Redesigning a minibinder against the immunity protein Imm1

The target was Imm1 from Pseudonocardiaceae: MSFTAVWPINDPDDTEAADELTVESPDDVDALLSRLAEPGAGPAVIEHQERPLMDDTEGLLGEPGQTKIPDHDVAAAIHDGYGYLTYADPDHDYSTLAGEAASPEYRSDYVDYPAGAGVSVETLALALKDFLTTAQRPTCVEWQTA

The starting design was an 85-residue minibinder: VLLLAFRPVATNLRRAVYPAMESPEGAREFVAELIEALAGDPDTEELREKLREALAGFDGDLAEFRRRIIHALRDHLRELRRRAR

In silico complex, binder last:
Amino acid sequence: MSFTAVWPINDPDDTEAADELTVESPDDVDALLSRLAEPGAGPAVIEHQERPLMDDTEGLLGEPGQTKIPDHDVAAAIHDGYGYLTYADPDHDYSTLAGEAASPEYRSDYVDYPAGAGVSVETLALALKDFLTTAQRPTCVEWQTA
Amino acid sequence: VLLLAFRPVATNLRRAVYPAMESPEGAREFVAELIEALAGDPDTEELREKLREALAGFDGDLAEFRRRIIHALRDHLRELRRRAR
């Protein structure tokens, strides 16, 4: 079981600045979150390698019917000491964590997290470890419609 | 047809969108061409409407414009996944 995580590094002089990690173990989840806590790191888009691909029938990312996309949309972030997570797959409409009321809104170029959606980094780590081993939406956290 | 030969990850969308949107004129042209490339497919009508609205509201703030375009594309990819079930 593994997932890939890719995230931009916000650098006004390099719009292609990014980093990536292949997560294969619970320790790799902790390493990922340490990296996402670094200044300038944007939200990581996560792709589980055990989940199927689906056709890009409209050709948004290539020729119609010739490009595959993941069947899920997962994005994790650390901001102001809180952990954030959004999730979508064929069985779950787009959702975000129901977190701590004090957690701030976090808006990025490609993912937004509403105020109150943040959890402790430890709780986010548990959710991502669950996702690593099951390839399913984590059940150890509470979800709300995003 | 627009060929975006990359995976649907945040950095790939930024790599496709940001170079085409280095100026207001280039950004308008890129989005207009994207709308044309998607034309004729009824499943992209809602996306095309969002893109047209973003063009109509574009006041020269490139950062906010790029953000609106990337969110519209990601929203649409999520809709594709929803319809696949």
């Amino acid at each position: 079981m593994s997932f890939t995580a890719v995230w931009p590094i916000n650098d006004p002089d390099d719009t292609e600045a990014a980093d990536e990690l292949t997560v294969e173990s619970p320790d790799d989840v902790d390493a990922l979150l340490s990296r996402l806590a670094e200044p300038g790191a944007g939200p990581a888009v996560i792709e589980h390698q055990e989940r199927p691909l689906m056709d890009d029938t409209e050709g948004l990312l290539g020729e119609p019917g010739q490009t595959k996309i993941p069947d899920h949309d997962v994005a994790a972030a650390i901001h102001d000491g809180y952990g954030y997570l959004t999730y979508a797959d064929p069985d779950h409409d787009y959702s975000t964590l129901a977190g701590e009321a004090a957690s701030p809104e976090y808006r990025s170029d490609y993912v937004d997290y509403p105020a109150g959606a943040g959890v402790s980094v430890e709780t986010l780590a548990l959710a991502l470890k669950d996702f690593l081993t099951t390839a399913q939406r984590p059940t150890c956290v509470e979800w709300q419609t995003a | 047809v627009l060929l975006l030969a990359f995976r649907p990850v945040a950095t790939n969308l930024r790599r496709a969108v940001y170079p085409a949107m280095e100026s207001p004129e280039g950004a308008r042209e890129f989005v207009a061409e994207l709308i044309e490339a998607l034309a004729g497919d009824p499943d992209t009508e809602e996306l095309r409407e969002k893109l047209r609205e973003a063009l109509a509201g574009f006041d020269g703030d490139l950062a906010e414009f790029r953000r609106r375009i990337i969110h519209a594309l990601r929203d649409h990819l999520r809709e594709l996944r929803r319809r696949a079930r």

All structures and effects on binding here were a model's best guesses, not measurements.

The binder laid helix 4 across a largely acidic surface. Its Arg67, Ile70, His71 and Arg74 met the target loop spanning Arg107 to Asp112, while its Arg74 and Arg78 formed salt bridges with target Asp73. Helix 1 reached the same loop through Arg14 and Tyr18. Elsewhere, binder leucines gathered around target Leu60 and Leu61. Each candidate was built on and compared with the parent, meaning the best design so far.

1. With V9P, predicted binding was essentially untouched. In the binder's opening loop, Val9 had only grazed target Val45, whereas proline rested against target Pro70. Binder Thr44 lost its contact with target Glu58, and binder Arg85 its salt bridge to target Asp93. The starting design remained the parent.

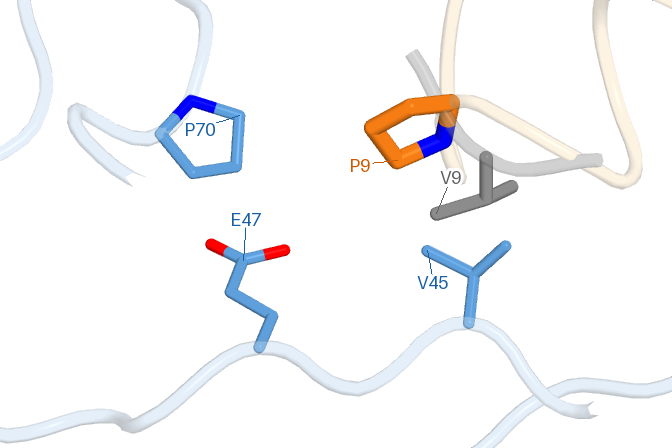
V9P is shown near target Val45, Glu47 and Pro70, with the old side chain gray, the new one orange and target residues blue. Throughout, dashed lines are the polar contacts of just the one model drawn; only those that persist from model to model count as bonds in the text.

2. Variant A84L showed no real change in computed affinity and was set aside. Alanine and leucine at this helix 4 position both touched target Met54, so the extra hydrophobic bulk found no new partner.

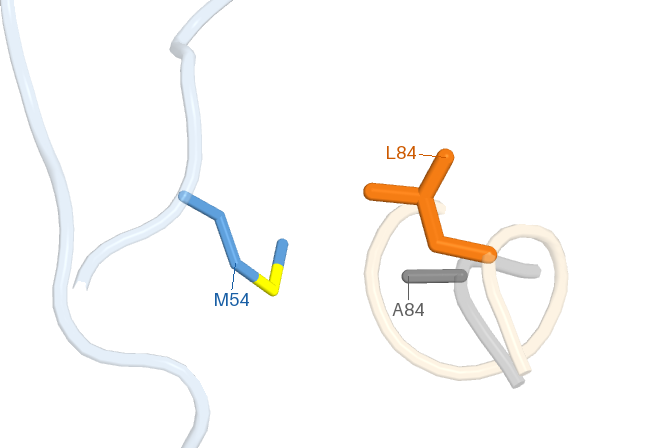
A84L is shown beside target Met54.

3. Introduced into helix 4, L77I was neutral for modelled binding and was not kept. Leucine had leaned on target Leu60, and isoleucine leaned on neighbouring Leu61, apparently an even trade of hydrophobic contacts.

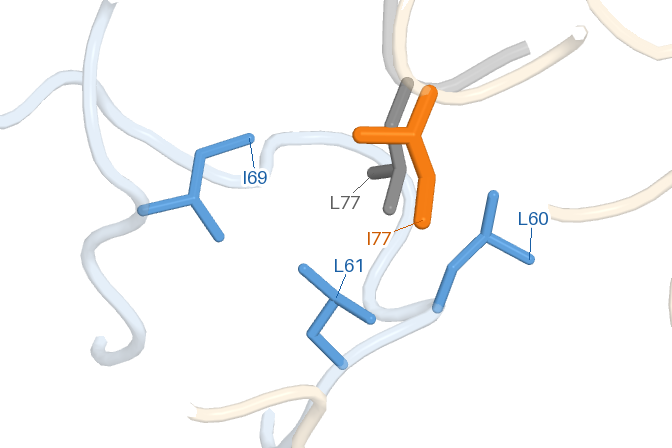
L77I is shown with target Leu60, Leu61 and Ile69.

4. The L77R swap spared predicted affinity. Arginine also shifted from target Leu60 to Leu61, presumably using the hydrocarbon part of its side chain. Binder Arg81 gained a salt bridge to target Asp73, while binder Thr44 left target Glu58. The parent kept leucine.

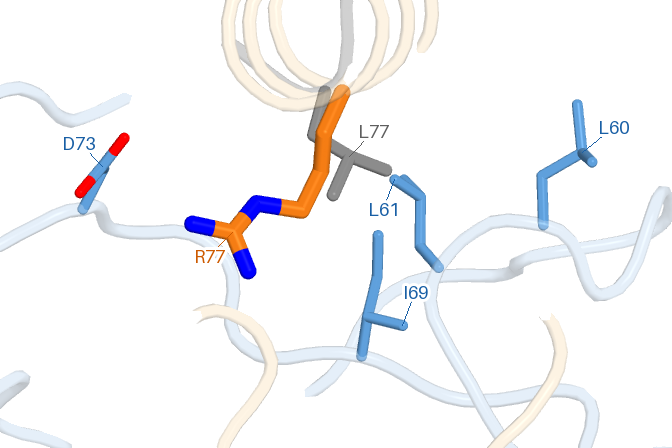
L77R is shown with target Leu60, Leu61, Ile69 and Asp73.

5. As for A5I, computed binding held. In the opening loop, Ala5 had made a backbone-to-backbone hydrogen bond with target Leu61, but isoleucine found no lasting contact. The bridge from binder Arg85 to target Asp93 also disappeared. Neither interaction seemed essential, and the parent stayed.

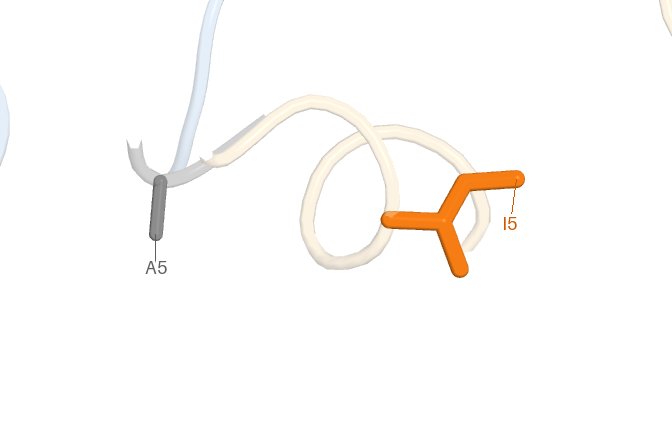
A5I is shown with the old binder laid onto the new pose and no target residue near enough to draw.

6. With E46P, predicted binding improved, and this candidate became the parent. Neither glutamate nor proline at this helix 3 position kept in touch with the target, so contacts did not explain the gain. Proline may have restrained the backbone, or removing a negative charge may have suited the acidic target.

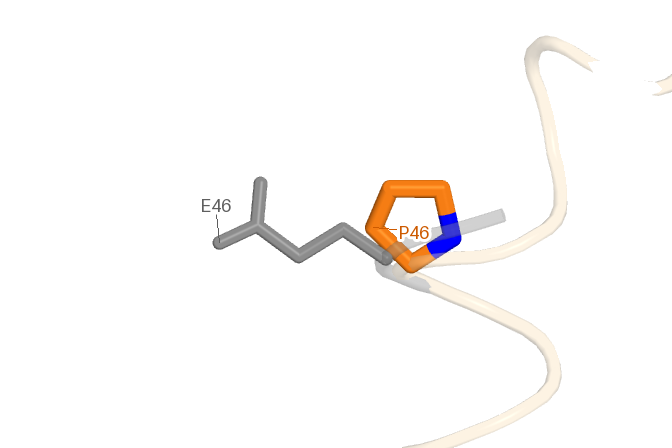
E46P is shown with no target residue within drawing range.

7. Variant T44R lost computed affinity and was dropped. Thr44, in helix 3, had sat against target Glu58. Arginine hydrogen-bonded to that residue's backbone instead, and binder His76 stopped packing there. Although its charge complemented glutamate, the longer side chain may have disturbed the local fit.

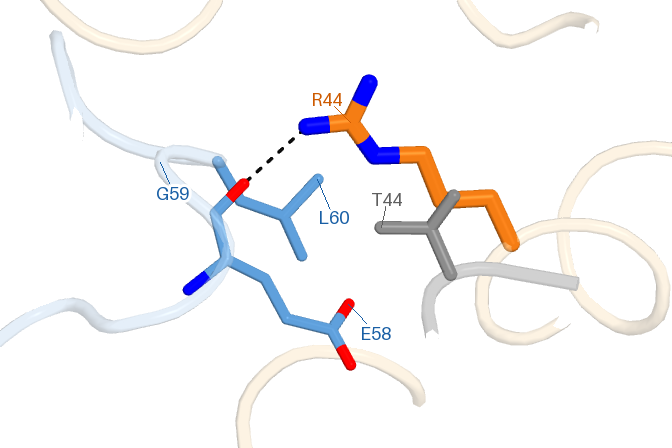
T44R is shown near target Glu58, Gly59 and Leu60.

8. Introduced into helix 4, R74L was a setback for modelled binding and was rejected. Leucine still touched target Tyr110 but could reproduce neither arginine's hydrogen bond to that backbone nor its salt bridge to target Asp73, the likely cost. Binder His76 also stopped packing against target Glu58, and a new hydrogen bond from binder Arg78 to target Tyr94 did not compensate.

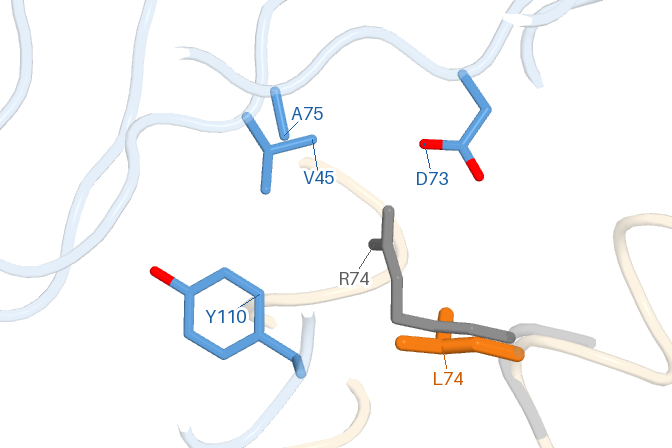
R74L is shown among target Val45, Asp73, Ala75 and Tyr110.

9. The L13F swap left predicted affinity about level, so the parent stood. In helix 1, the larger ring turned a glancing contact with target Leu61 into proper packing. Binder Ala84 meanwhile lost target Met54, perhaps offsetting any benefit.

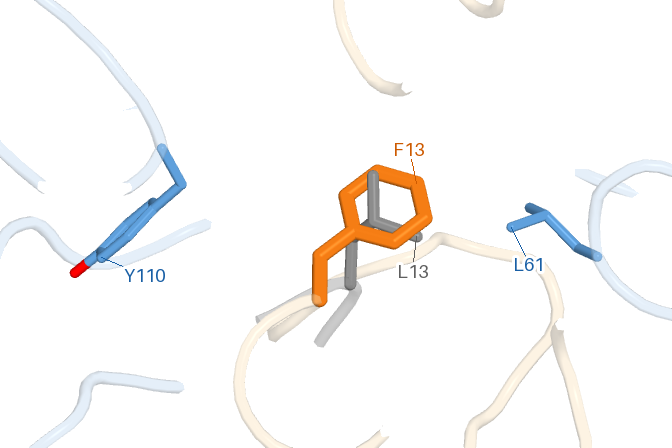
L13F is shown with target Leu61 and Tyr110.

10. As for P19R, computed binding improved. Pro19, in helix 1, had merely rested on target Glu16. Arginine formed a salt bridge with it, and binder Arg15 settled against the same glutamate. Pairing this loop's negative charge plausibly supplied the gain. The parent now carried E46P+P19R.

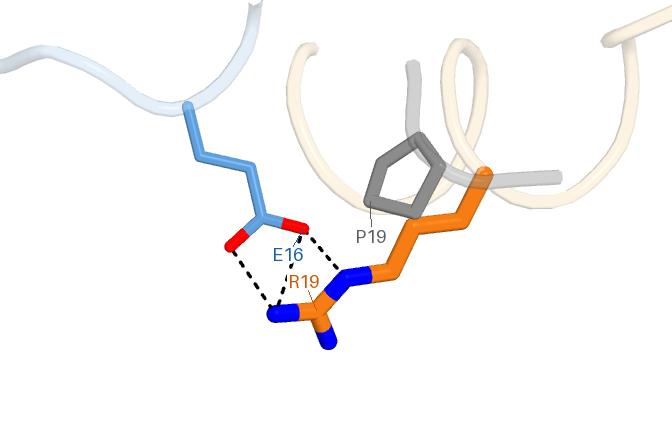
P19R is shown beside target Glu16.

11. When L77R was made on this parent, predicted binding was severely compromised. Here Leu77 had touched both target Leu60 and Leu61, whereas arginine only brushed target Ile69. Binder Val1 and Leu4 lost backbone hydrogen bonds to target Gly59 and Leu61, respectively, and binder Arg7 left target Leu53. The same swap had been neutral earlier, when arginine still reached Leu61, so its cost seemed to depend on how the surrounding interface sat. It was discarded.

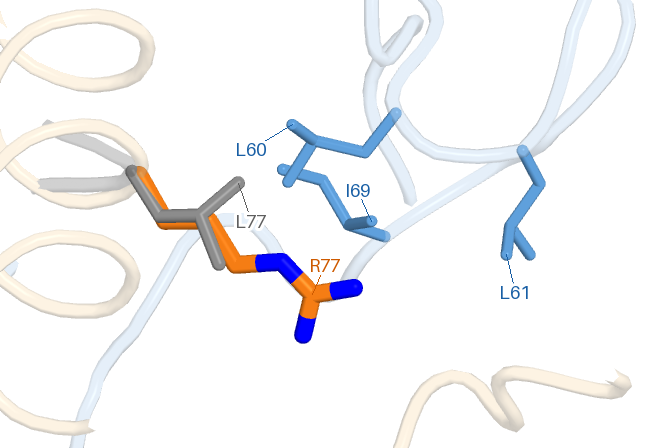
L77R is shown near target Leu60, Leu61 and Ile69.

12. Variant H71Y suffered a large loss in computed affinity and was dropped. His71, in helix 4, had nestled against target Tyr110, Val111 and Asp112 and hydrogen-bonded to the backbone of target Ser108. Tyrosine kept that bond, exchanged Val111 for Asp109 and added a hydrogen bond to Asp112. These contacts did not account for the loss, though the larger ring may have fitted the loop poorly.

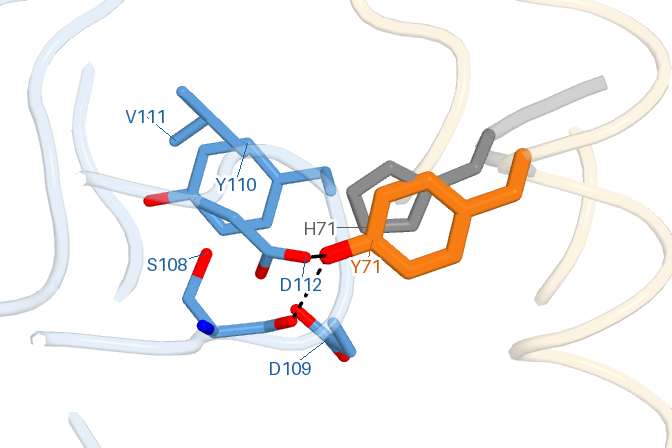
H71Y is shown against target Ser108 through Asp112.

13. Introduced into the opening loop, L4A was neutral for modelled binding. Leucine had packed against target Leu61 and shared a backbone hydrogen bond with it, while alanine scarcely reached it. Binder Arg7 also left target Leu53. These contacts appeared dispensable, and the parent was unchanged.

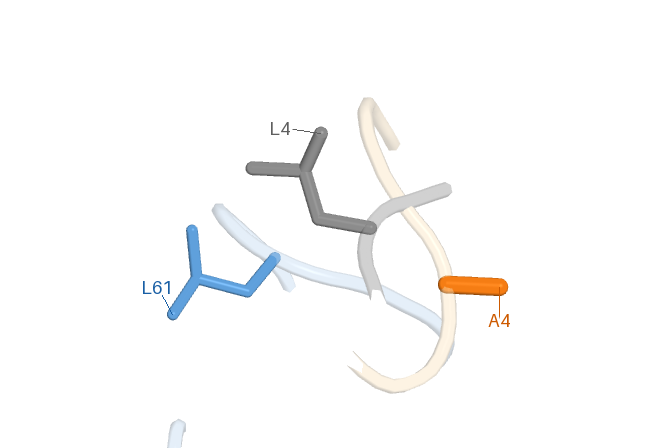
L4A is shown beside target Leu61.

14. The R81I swap boosted predicted affinity. Arg81, in helix 4, had touched target Met54, Asp71 and His72 and hydrogen-bonded to the backbone of target Pro70. Isoleucine retained only Asp71 and His72 but added target Asp89 and Pro90. Binder Thr11 also gained target Val45, and binder Leu80 gained target Ile69. A compact hydrophobic side chain apparently fitted better despite the nearby acids. The parent became E46P+P19R+R81I.

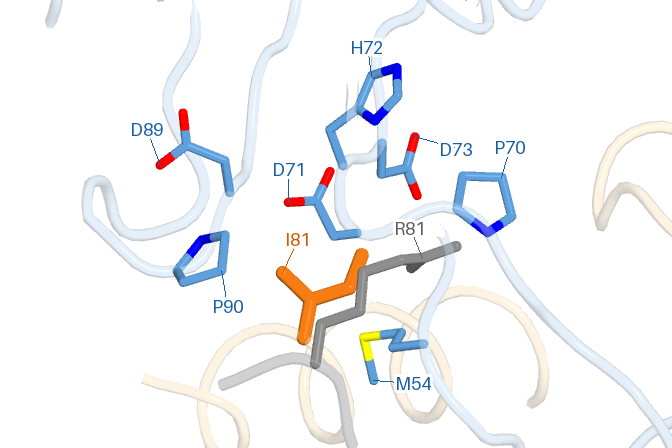
R81I is shown among target Met54, Pro70, Asp71, His72, Asp89 and Pro90.

15. As for H71E, computed binding worsened sharply. Histidine had hydrogen-bonded to the backbones of target Ser108 and Tyr110 and packed along Asp109 to Asp112. Glutamate gave this up and sat near Asp112, probably repelling it. Binder Arg14 lost its bridge to target Asp109, and binder Thr11 and Tyr18 lost packing contacts. A new bridge from binder Arg82 to target Asp93 did not rescue the candidate.

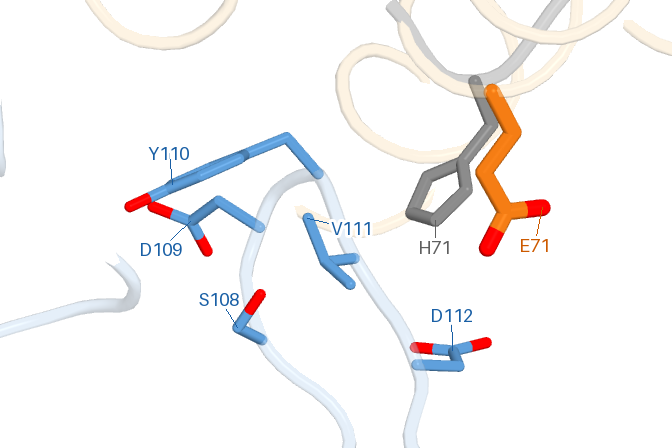
H71E is shown against target Ser108 through Asp112.

16. With R85K, predicted binding hardly moved, and the parent stood. At the binder's last position, lysine still touched target Pro90 but traded arginine's hydrogen bond to that backbone for a salt bridge to target Asp91. Added packing by binder Pro8 and Val9 brought no evident benefit.

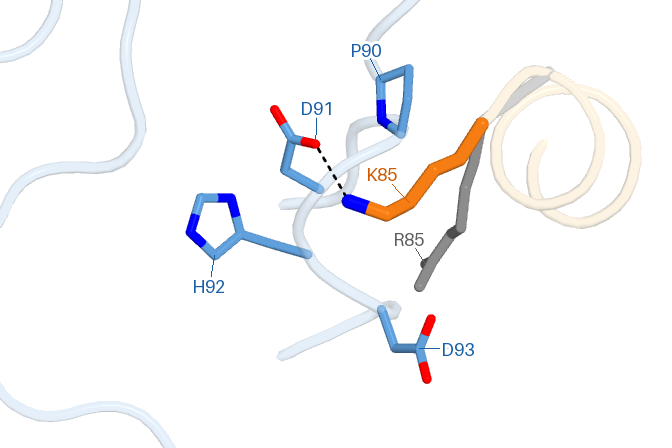
R85K is shown near target Pro90 through Asp93.

17. Variant R67W lost computed affinity and was rejected. In helix 4, tryptophan preserved the contacts with target Ser108 and Asp109 and removed a like-charge approach to target Arg107, but forfeited the salt bridge to target Asp112, which probably mattered more. Binder Thr11, His71 and Leu77 also shed packing contacts.

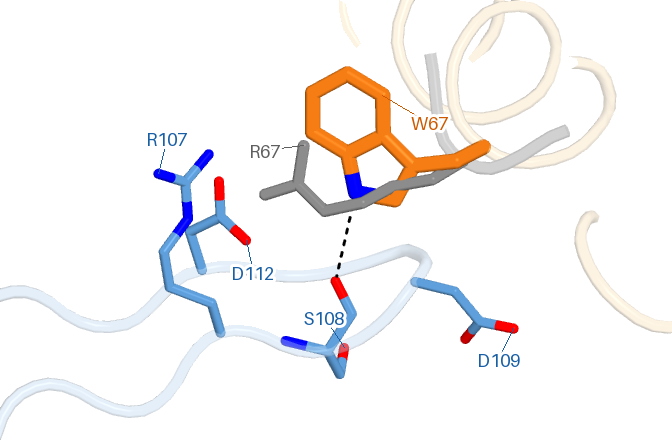
R67W is shown with target Arg107, Ser108, Asp109 and Asp112.

18. Introduced into the opening loop, L2P was neutral for modelled binding and was not kept. Leucine had only skimmed target Gly62, and proline had no steady partner, so there was presumably little to lose. Binder Thr11 slipped off target Val45 without evident cost.

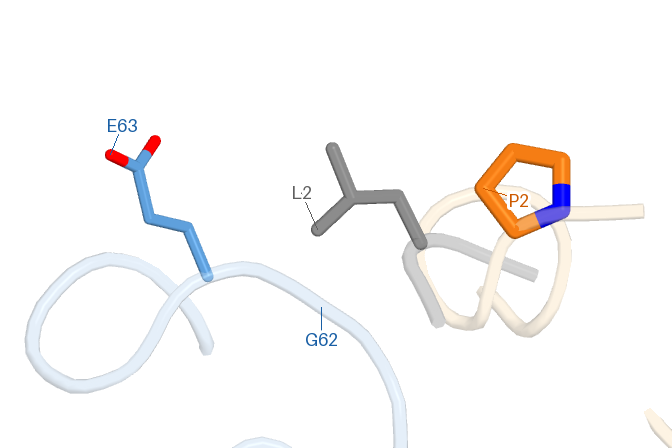
L2P is shown near target Gly62 and Glu63.

The best design, E46P+P19R+R81I, had a confidently modelled interface and was predicted to bind far better than the start: VLLLAFRPVATNLRRAVYRAMESPEGAREFVAELIEALAGDPDTEPLREKLREALAGFDGDLAEFRRRIIHALRDHLRELIRRAR

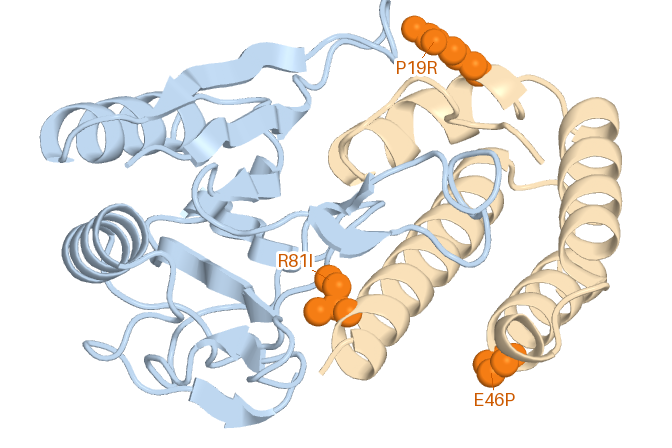
The whole final complex is shown with the target pale blue, the binder pale orange and the E46P+P19R+R81I side chains as orange spheres.

The predictions favored a binder anchored by helix 4, with positive charges paired to particular target acids: Arg67 with Asp112, Arg74 with Asp73 and, from helix 1, Arg19 with Glu16. Binder Arg14 and Arg78 also made salt bridges but were never swapped. Against the target's Ser108 to Asp112 loop, histidine at binder position 71 was strongly preferred to bulkier tyrosine or acidic glutamate.

Elsewhere on the binder, the predictions favored an aliphatic side chain at 77 facing target Leu60 and Leu61, isoleucine at 81, threonine at 44 and, away from the interface, proline at 46. They argued against hydrophobic replacements for Arg67 or Arg74, and against using arginine simply because the target was acidic: it fared worse at 44 and 81, and was neutral at best at 77. The opening loop and positions 13, 84 and 85 tolerated the swaps tried but offered no predicted gain.